Engineer: What are we starting from, and how does it sit on the target? I have a nanobody and the bacterial XisI protein.

Target sequence: MDKLEKYRQILVSIVRKHAQYKPSHGKIECLCVCDQESDNYLLMDTGWDKTGRVHAVVFHLRIIDGKICIEWDGTERGITTELLELGVEKDDIILGFIRPEYRQFTDFSVA

Starting nanobody: QVQLQESGGGLVQPGGSLRLSCAASGTIASNDIVGWYRQAPGKERELVASILSADFLLYAESVEGRFTISRDNVKNTLYLQMNSLKPEDTAMYYCRDLDSDSWGQGTQVTVSS

Structure prediction before any mutation:
Amino acid sequence: MDKLEKYRQILVSIVRKHAQYKPSHGKIECLCVCDQESDNYLLMDTGWDKTGRVHAVVFHLRIIDGKICIEWDGTERGITTELLELGVEKDDIILGFIRPEYRQFTDFSVA
Amino acid sequence: QVQLQESGGGLVQPGGSLRLSCAASGTIASNDIVGWYRQAPGKERELVASILSADFLLYAESVEGRFTISRDNVKNTLYLQMNSLKPEDTAMYYCRDLDSDSWGQGTQVTVSS
């Protein structure tokens, strides 16, 4: 299995893992959105609570040119930790939620 | 929470085989990400093998083709079959349930003539 397919399956597994941890509050669903054609992997909350409409991305991961880009990460522990534990190389992780010019000050890839 | 106990480690000659077992005291959900890690003296703990989903297995490059991870959901047990063992496989081996963030205490594997 090539590296791209390994990364795809890692991202699918992370989305599914986090979906099982999110308790439903009656009218709020936790949706796994995994699209391998575009390589977009999202966990979303959607529904209603007493303040109104709930519609939020919990995290959004992409594969771009063989690297995993974290577009948004609302998890407490951090998606980067989980990626590293599953064998993703630091040079293959892009912190997409950081402005490109500041990425050089992280331990991860700038592009 | 989930408590994990490894067994099956020991001393083996190069080329030999061992089968590690990891028994869980709590329930490991069938879709939990589970795996085996190892740590040699003076080195960082590294991934050996993981079950990412019911049908998808992940192996470190250094063990691919020689090691096989499996689980028995009825017995609530995770296994690592290690064949063609090499001296560089010498390490403490730990099982882990990533969903519960649980580790076992480890079992020593020593490959030496």
């Amino acid at each position: 299995m090539d590296k791209l397919e390994k990364y795809r399956q890692i991202l699918v597994s992370i989305v599914r893992k986090h979906a099982q941890y999110k308790p439903s509050h009656g009218k709020i669903e936790c949706l796994c959105v995994c699209d391998q054609e575009s390589d977009n992997y999202l966990l979303m909350d959607t529904g209603w609570d007493k303040t109104g409409r709930v519609h939020a991305v919990v995290f959004h991961l992409r594969i771009i040119d063989g690297k995993i880009c974290i577009e948004w990460d609302g998890t407490e522990r951090g998606i980067t930790t989980e990626l590293l534990e599953l064998g993703v190389e630091k040079d293959d992780i892009i912190l997409g939620f950081i402005r490109p010019e500041y990425r050089q000050f992280t331990d991860f890839s700038v592009a | 929470q989930v408590q994990l106990q490894e067994s099956g480690g020991g001393l083996v000659q190069p080329g030999g085989s061992l089968r590690l077992s990891c028994a869980a005291s709590g329930t490991i959900a069938s879709n939990d990400i589970v795996g085996w890690y190892r740590q040699a003296p003076g080195k960082e703990r590294e991934l050996v093998a993981s079950i990412l989903s019911a049908d998808f297995l992940l192996y470190a490059e250094s063990v691919e083709g020689r090691f096989t991870i499996s689980r028995d959901n009825v017995k609530n047990t995770l296994y690592l079959q290690m064949n063609s063992l090499k001296p560089e496989d010498t390490a403490m081996y730990y099982c882990r349930d990533l969903d519960s963030d649980s580790w076992g205490q480890g079992t020593q594997v020593t490959v030496s003539s």

Analyst: The starting nanobody has no reliable predicted placement on XisI. Every structure and effect here is computed, with each verdict resting on a structure prediction model's interface score and not on an assay. Each mutant is compared with the template, meaning the best design so far. Numbering runs sequentially along each chain and follows no antibody scheme.

Engineer: What does L52F do, in the binder's CDR2?

Analyst: Predicted binding is reduced. A branched aliphatic side chain becomes a larger aromatic one, but neither design is placed firmly enough for contacts to explain the loss.

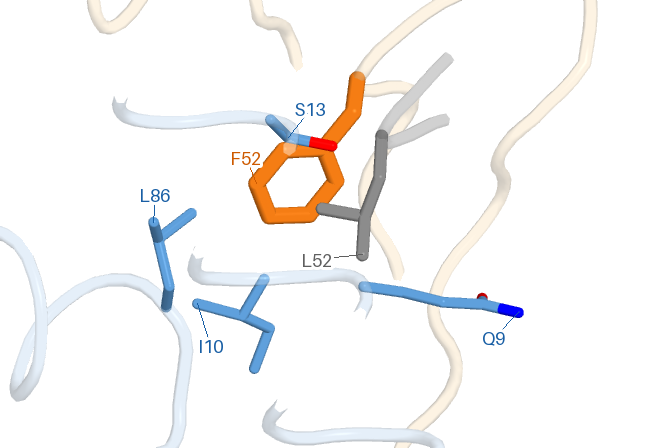
Close-up of L52F, with the old side chain gray, the new one orange, and target residues Q9, I10, S13 and L86 blue. Dashes in these pictures mark polar contacts in a single prediction; the text goes by what most predictions agree on, which may be fewer bonds.

Engineer: And F56Y, in the same loop?

Analyst: It is inferior by the score. The mutation adds only a hydroxyl to the ring, and with the pose still uncertain, the cause is unclear.

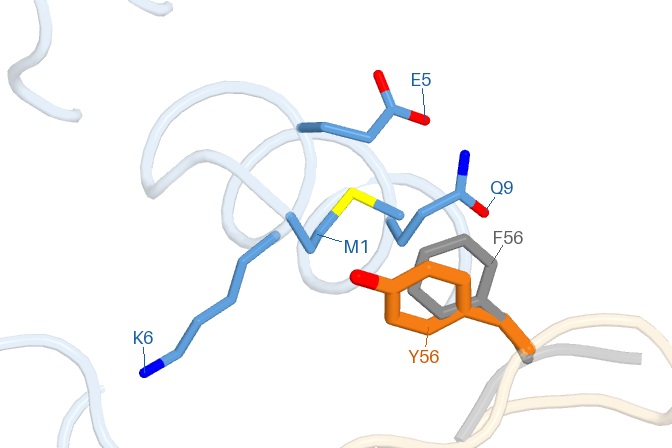
F56Y with target residues M1, E5, K6 and Q9.

Engineer: What about L58P, also in CDR2?

Analyst: That is a predicted loss. Proline restricts the backbone and removes an amide hydrogen, which could disturb the local fold, though there is no dependable pose to check this against.

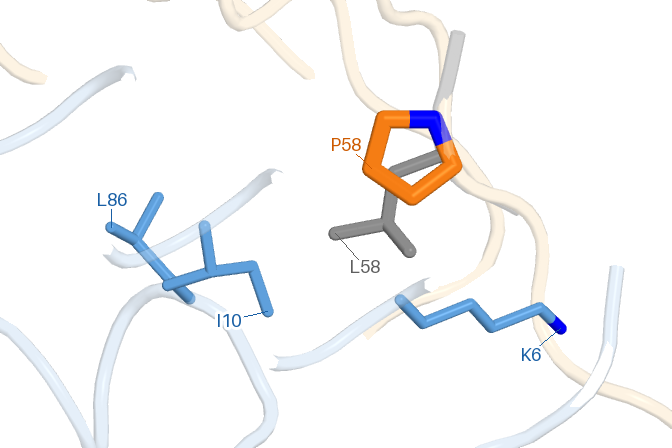
L58P with target residues K6, I10 and L86.

Engineer: How does N31D in CDR1 fare?

Analyst: Predicted binding is improved, and this mutant becomes the template. The nanobody now takes a defined pose, with its D31 hydrogen bonding to Q20 on a target helix. Aspartate keeps the size of asparagine, and its carboxylate may be a better acceptor for the glutamine amide.

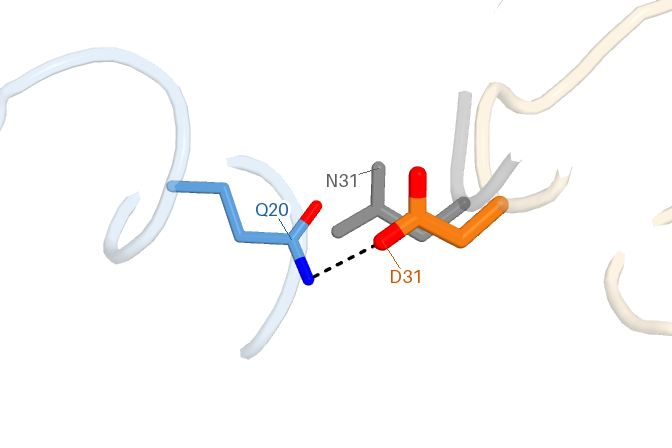
N31D with target residue Q20.

Engineer: What happens with L52F on this template?

Analyst: It gives a large predicted loss. The binder's L52 nestles against target Q9, I10, S13 and L86, and with phenylalanine the complex no longer has a reliable pose. The rigid ring probably doesn't fit the space that leucine fills.

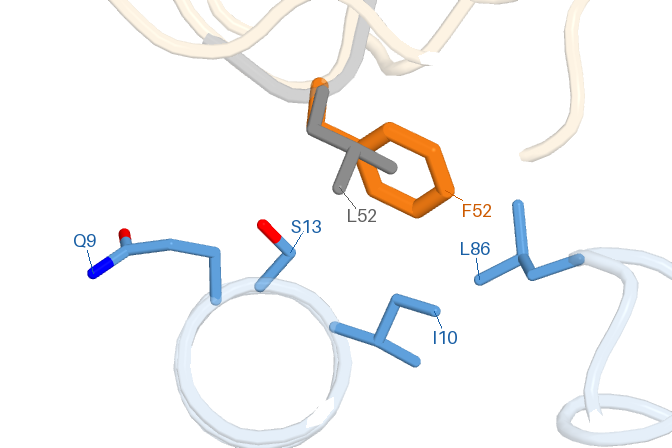
L52F laid onto the earlier design's pose, with target residues Q9, I10, S13 and L86.

Engineer: And S50R, at the start of CDR2?

Analyst: It is predicted to impair binding severely. The binder's S50 only grazes target L86, and the arginine mutant cannot be placed with confidence. A long, charged side chain is likely hard to accommodate beside that hydrophobic residue.

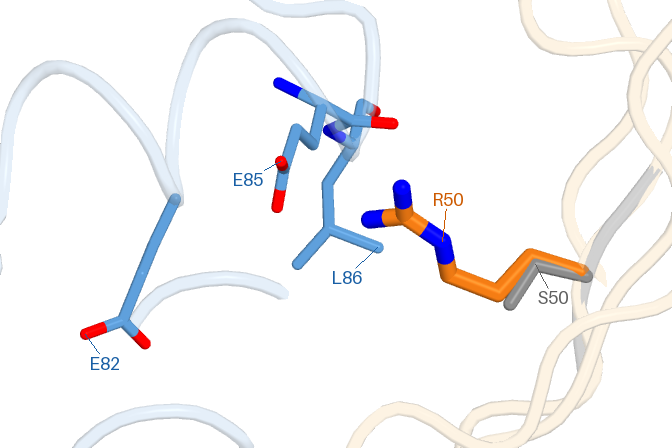
S50R overlaid on the earlier design's pose, with target residues E82, E85 and L86.

Engineer: What does D99N do in CDR3?

Analyst: It brings a large predicted gain and joins N31D in the template. The binder's D99 rests against target K17, and N99 keeps that contact while adding a hydrogen bond to target Q20. The aspartate shows no salt bridge with the lysine, so giving up its charge may cost little, while the amide can donate hydrogen bonds as well as accept them.

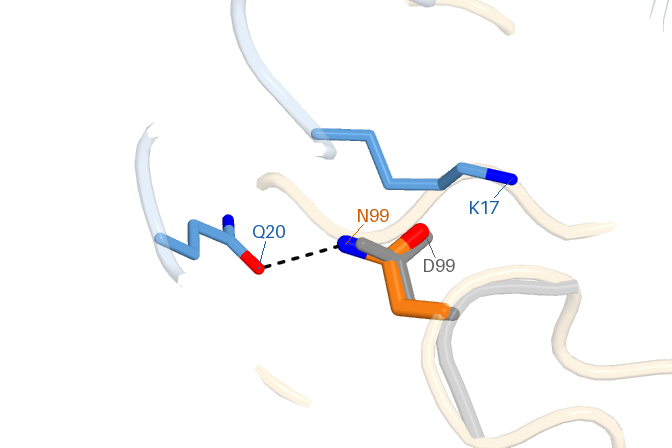
D99N with target residues K17 and Q20.

Engineer: Suppose A54E, F56M and L58N in CDR2 come together with L98F in CDR3.

Analyst: That mutant is far inferior by the score. Binder position 54 makes no steady contact either way. M56 adds target K6 and I10 to the M1 and Q9 contacts of F56, while N58 trades packing against K6 and I10 for a hydrogen bond to the backbone of target L86. F98 reaches beyond L86 to target S13, I14, K17 and E82.

Contacts shift elsewhere too. Binder D31 gains a salt bridge to target R16, for example, but binder I33, L47 and L52 lose target K17, L86 and I10, respectively. The new contacts may not make up for the disturbed packing, and no single mutation can be blamed.

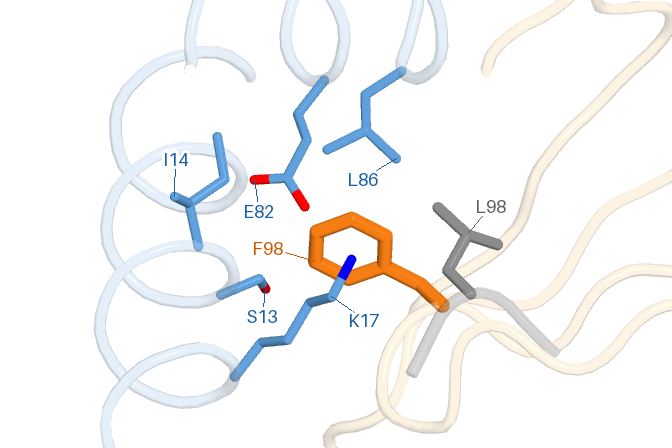
L98F with target residues S13, I14, K17, E82 and L86.

Engineer: What about F56D alone?

Analyst: Predicted binding is reduced. The binder's F56 lies against target M1 and Q9, whereas aspartate keeps only Q9. A short, charged group is presumably a poor partner for the nonpolar methionine.

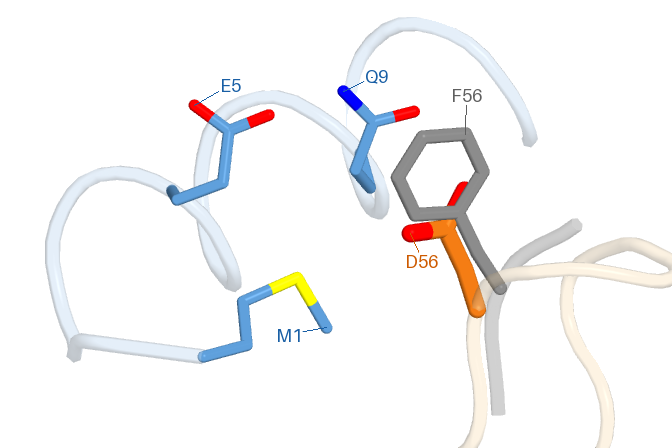
F56D with target residues M1, E5 and Q9.

Engineer: And L98G in CDR3?

Analyst: The predicted loss is large. Binder L98 contacts target L86, and with glycine the pose becomes uncertain. Removing the side chain takes away a hydrophobic contact and may also loosen the loop.

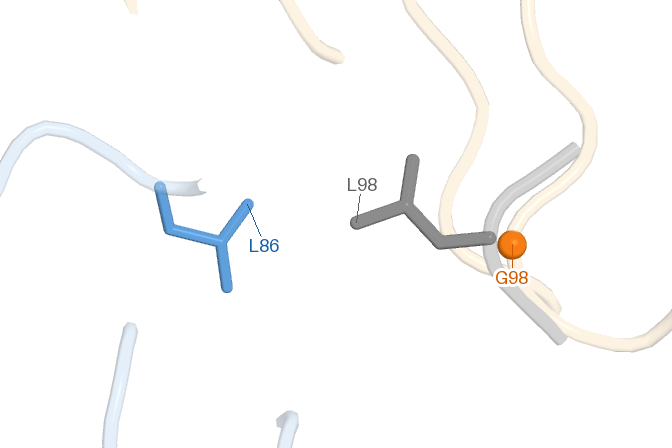
L98G laid onto the earlier design's pose, with target residue L86.

Engineer: How about D31Q, D32L and I33S in CDR1, along with F56Y?

Analyst: Together they are predicted to impair binding greatly. In the template, D31 hydrogen bonds to target Q20, D32 brushes the same residue, I33 leans on target S13 and K17, and F56 meets target M1 and Q9. The mutant has no trustworthy pose. Losing the carboxylate at 31 or the bulk at 33 could matter, but the effects can't be separated.

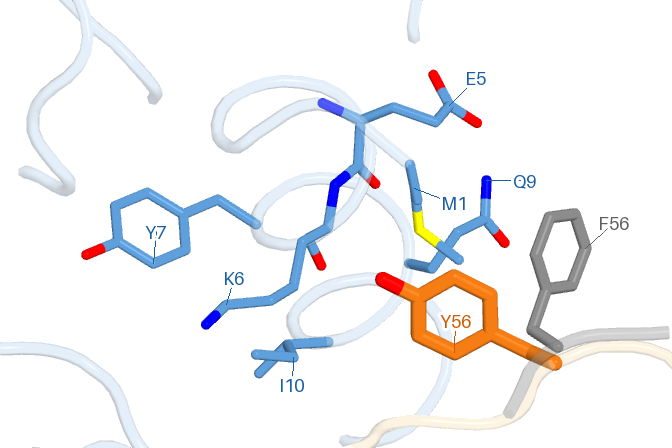
F56Y overlaid on the earlier design's pose, with target residues M1, E5, K6, Y7, Q9 and I10.

Engineer: What does N99E do?

Analyst: Predicted binding is sharply reduced. Binder N99 contacts target K17 and hydrogen bonds to Q20, whereas E99 packs against target Y21 and hydrogen bonds there instead. Binder L52 also loses target S13. Both aspartate and glutamate fare far worse than asparagine, which suggests that a neutral amide suits this position despite the nearby lysine.

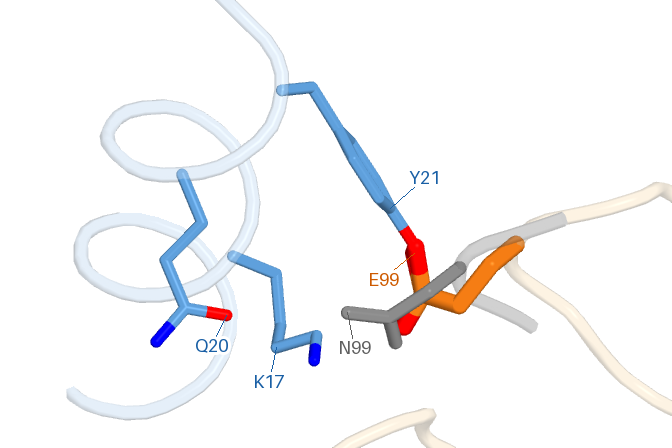
N99E with target residues K17, Q20 and Y21.

Engineer: Suppose D32N in CDR1 is combined with L98M, S100T and D101N in CDR3.

Analyst: This mutant is superior by the score, and all four mutations enter the template. Binder M98 keeps the leucine's contact with target L86, adds K17 and E82, and makes a backbone hydrogen bond to target Y21. Binder T100 also bonds to Y21 through its backbone, where S100 has no steady contact. N32 skims target Q20 just as D32 does, and N101 gives up a faint contact with target R77. Flexible methionine may help the loop settle, and shedding two negative charges may contribute, but the gain belongs to the set.

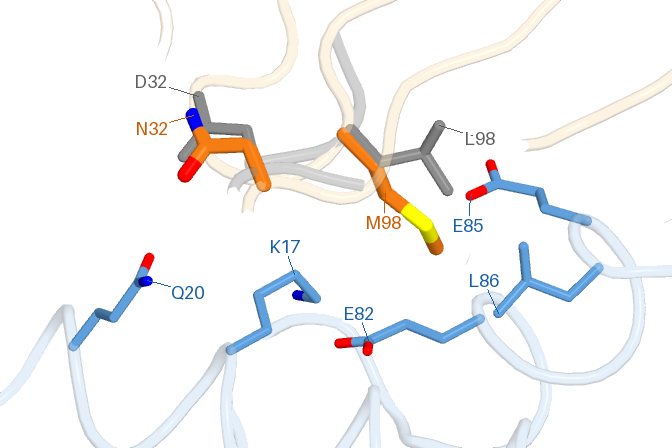
L98M and D32N with target residues K17, Q20, E82, E85 and L86.

Engineer: What about L58F in CDR2?

Analyst: It is far inferior by the score. Binder L58 sits against target K6 and I10, and the phenylalanine mutant has no well-defined placement. Both side chains are hydrophobic, so size or shape is the likelier problem.

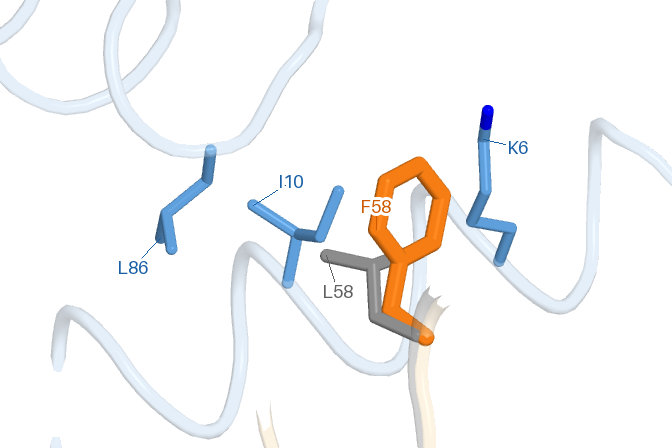
L58F laid onto the earlier design's pose, with target residues K6, I10 and L86.

Engineer: And T100S, which restores the serine?

Analyst: Predicted binding is essentially unchanged, and the template keeps T100. The backbone hydrogen bond to target Y21 fades to a glancing contact. This suggests that neither that bond nor the threonine methyl is essential to the preceding gain.

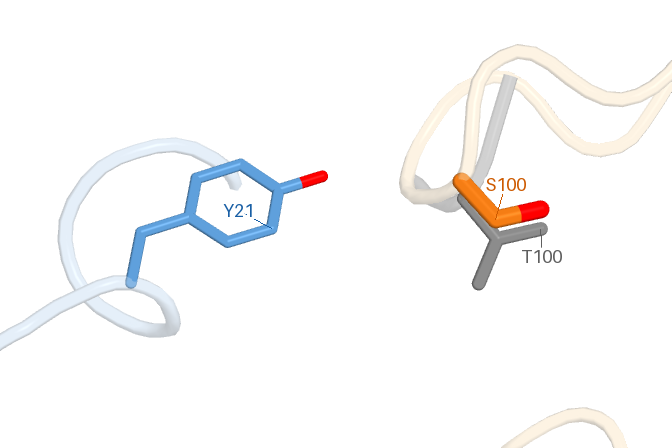
T100S with target residue Y21.

Engineer: How does L52Y fare?

Analyst: It is a large predicted loss. Binder L52 fits against target Q9 and I10 in this template, and tyrosine leaves the pose unresolved. As with phenylalanine, the likely reason is too little room for an aromatic ring.

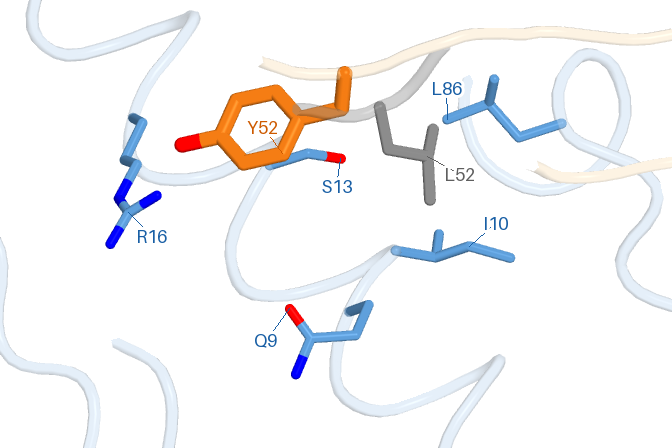
L52Y overlaid on the earlier design's pose, with target residues Q9, I10, S13, R16 and L86.

Engineer: What happens with D31N in CDR1 plus R96Q, N99Q and T100S in CDR3?

Analyst: Predicted binding is greatly reduced, and no reliable pose remains. In the template, D31 and N99 hydrogen bond to target Q20, N99 also contacts K17, and the backbones of N99 and T100 bond to target Y21. Binder R96 forms a salt bridge with target E85, although it lies near the like charge of target R77. Since T100S alone is neutral, suspicion falls on the other mutations, without singling one out.

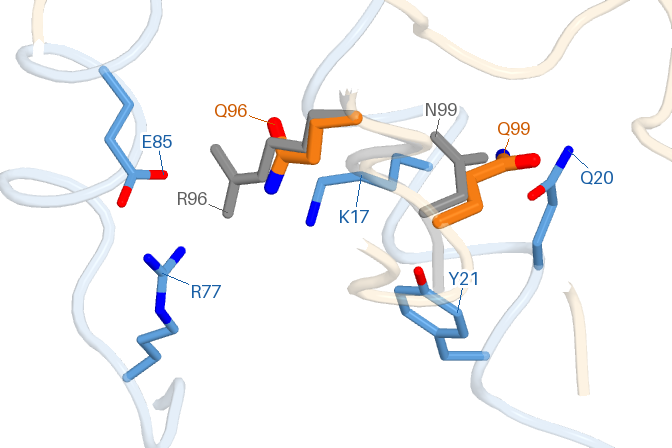
N99Q and R96Q laid onto the earlier design's pose, with target residues K17, Q20, Y21, R77 and E85.

Engineer: And D31S with L52D, F56Y and L58R?

Analyst: The combination is predicted to impair binding heavily. It alters the template's D31, which bonds to target Q20, and its CDR2 packing, where L52 meets target Q9 and I10, F56 meets M1, E5 and Q9, and L58 meets K6 and I10. The mutant cannot be placed reliably. Charges around the hydrophobic I10 are a plausible cause, though no mutation is isolated.

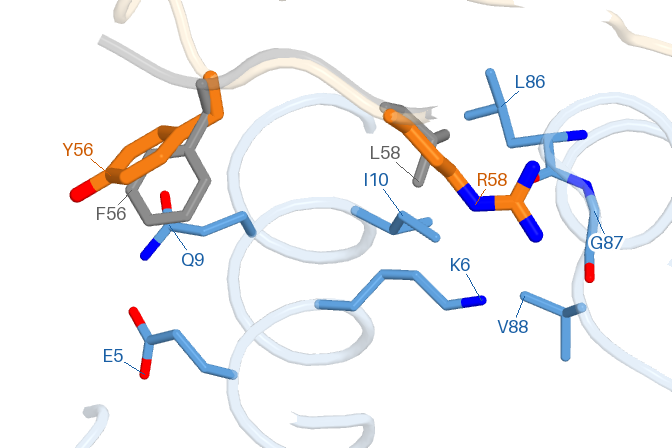
L58R and F56Y overlaid on the earlier design's pose, with target residues E5, K6, Q9, I10, L86, G87 and V88.

Engineer: Which design comes out best overall?

Analyst: The template carrying N31D, D32N, L98M, D99N, S100T and D101N. Its predicted binding is greatly improved over the start, and the modelled interface is moderately confident.

Final sequence: QVQLQESGGGLVQPGGSLRLSCAASGTIASDNIVGWYRQAPGKERELVASILSADFLLYAESVEGRFTISRDNVKNTLYLQMNSLKPEDTAMYYCRDMNTNSWGQGTQVTVSS

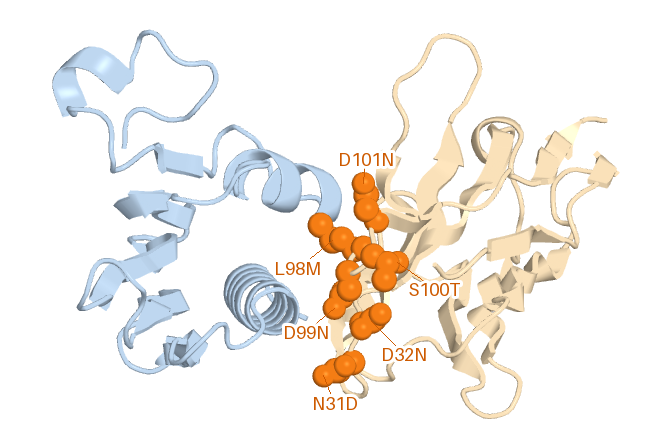
The whole final complex, with the target pale blue, the binder pale orange, and side chains that differ from the start as orange spheres.

Engineer: So what does this target want from a binder?

Analyst: The predictions favor closely fitted hydrophobic side chains on a mostly helical surface, with polar partners around target Q20. In the binder's CDR2, that means leucines at 52 and 58 against target I10, and phenylalanine at 56 against target M1 and Q9. Target Q20 is best served by aspartate at binder position 31 and asparagine at 99, each supported by a single mutation.

Position 98 appears to need a hydrophobic side chain on target L86, with methionine in the best design, while the CDR3 backbone bonds to target Y21. Serine or threonine serves at 100. Binder I33 against target S13 and K17, R96 and framework Y37 against target E85, and framework L47 against target L86 complete the interface, though none is tested alone.

The predictions argue against aromatic rings at binder position 52, phenylalanine or proline at 58, arginine at 50, aspartate at 56, glycine at 98 and acidic residues at 99. Tyrosine at 56 is also disfavored, though no reliable pose shows why.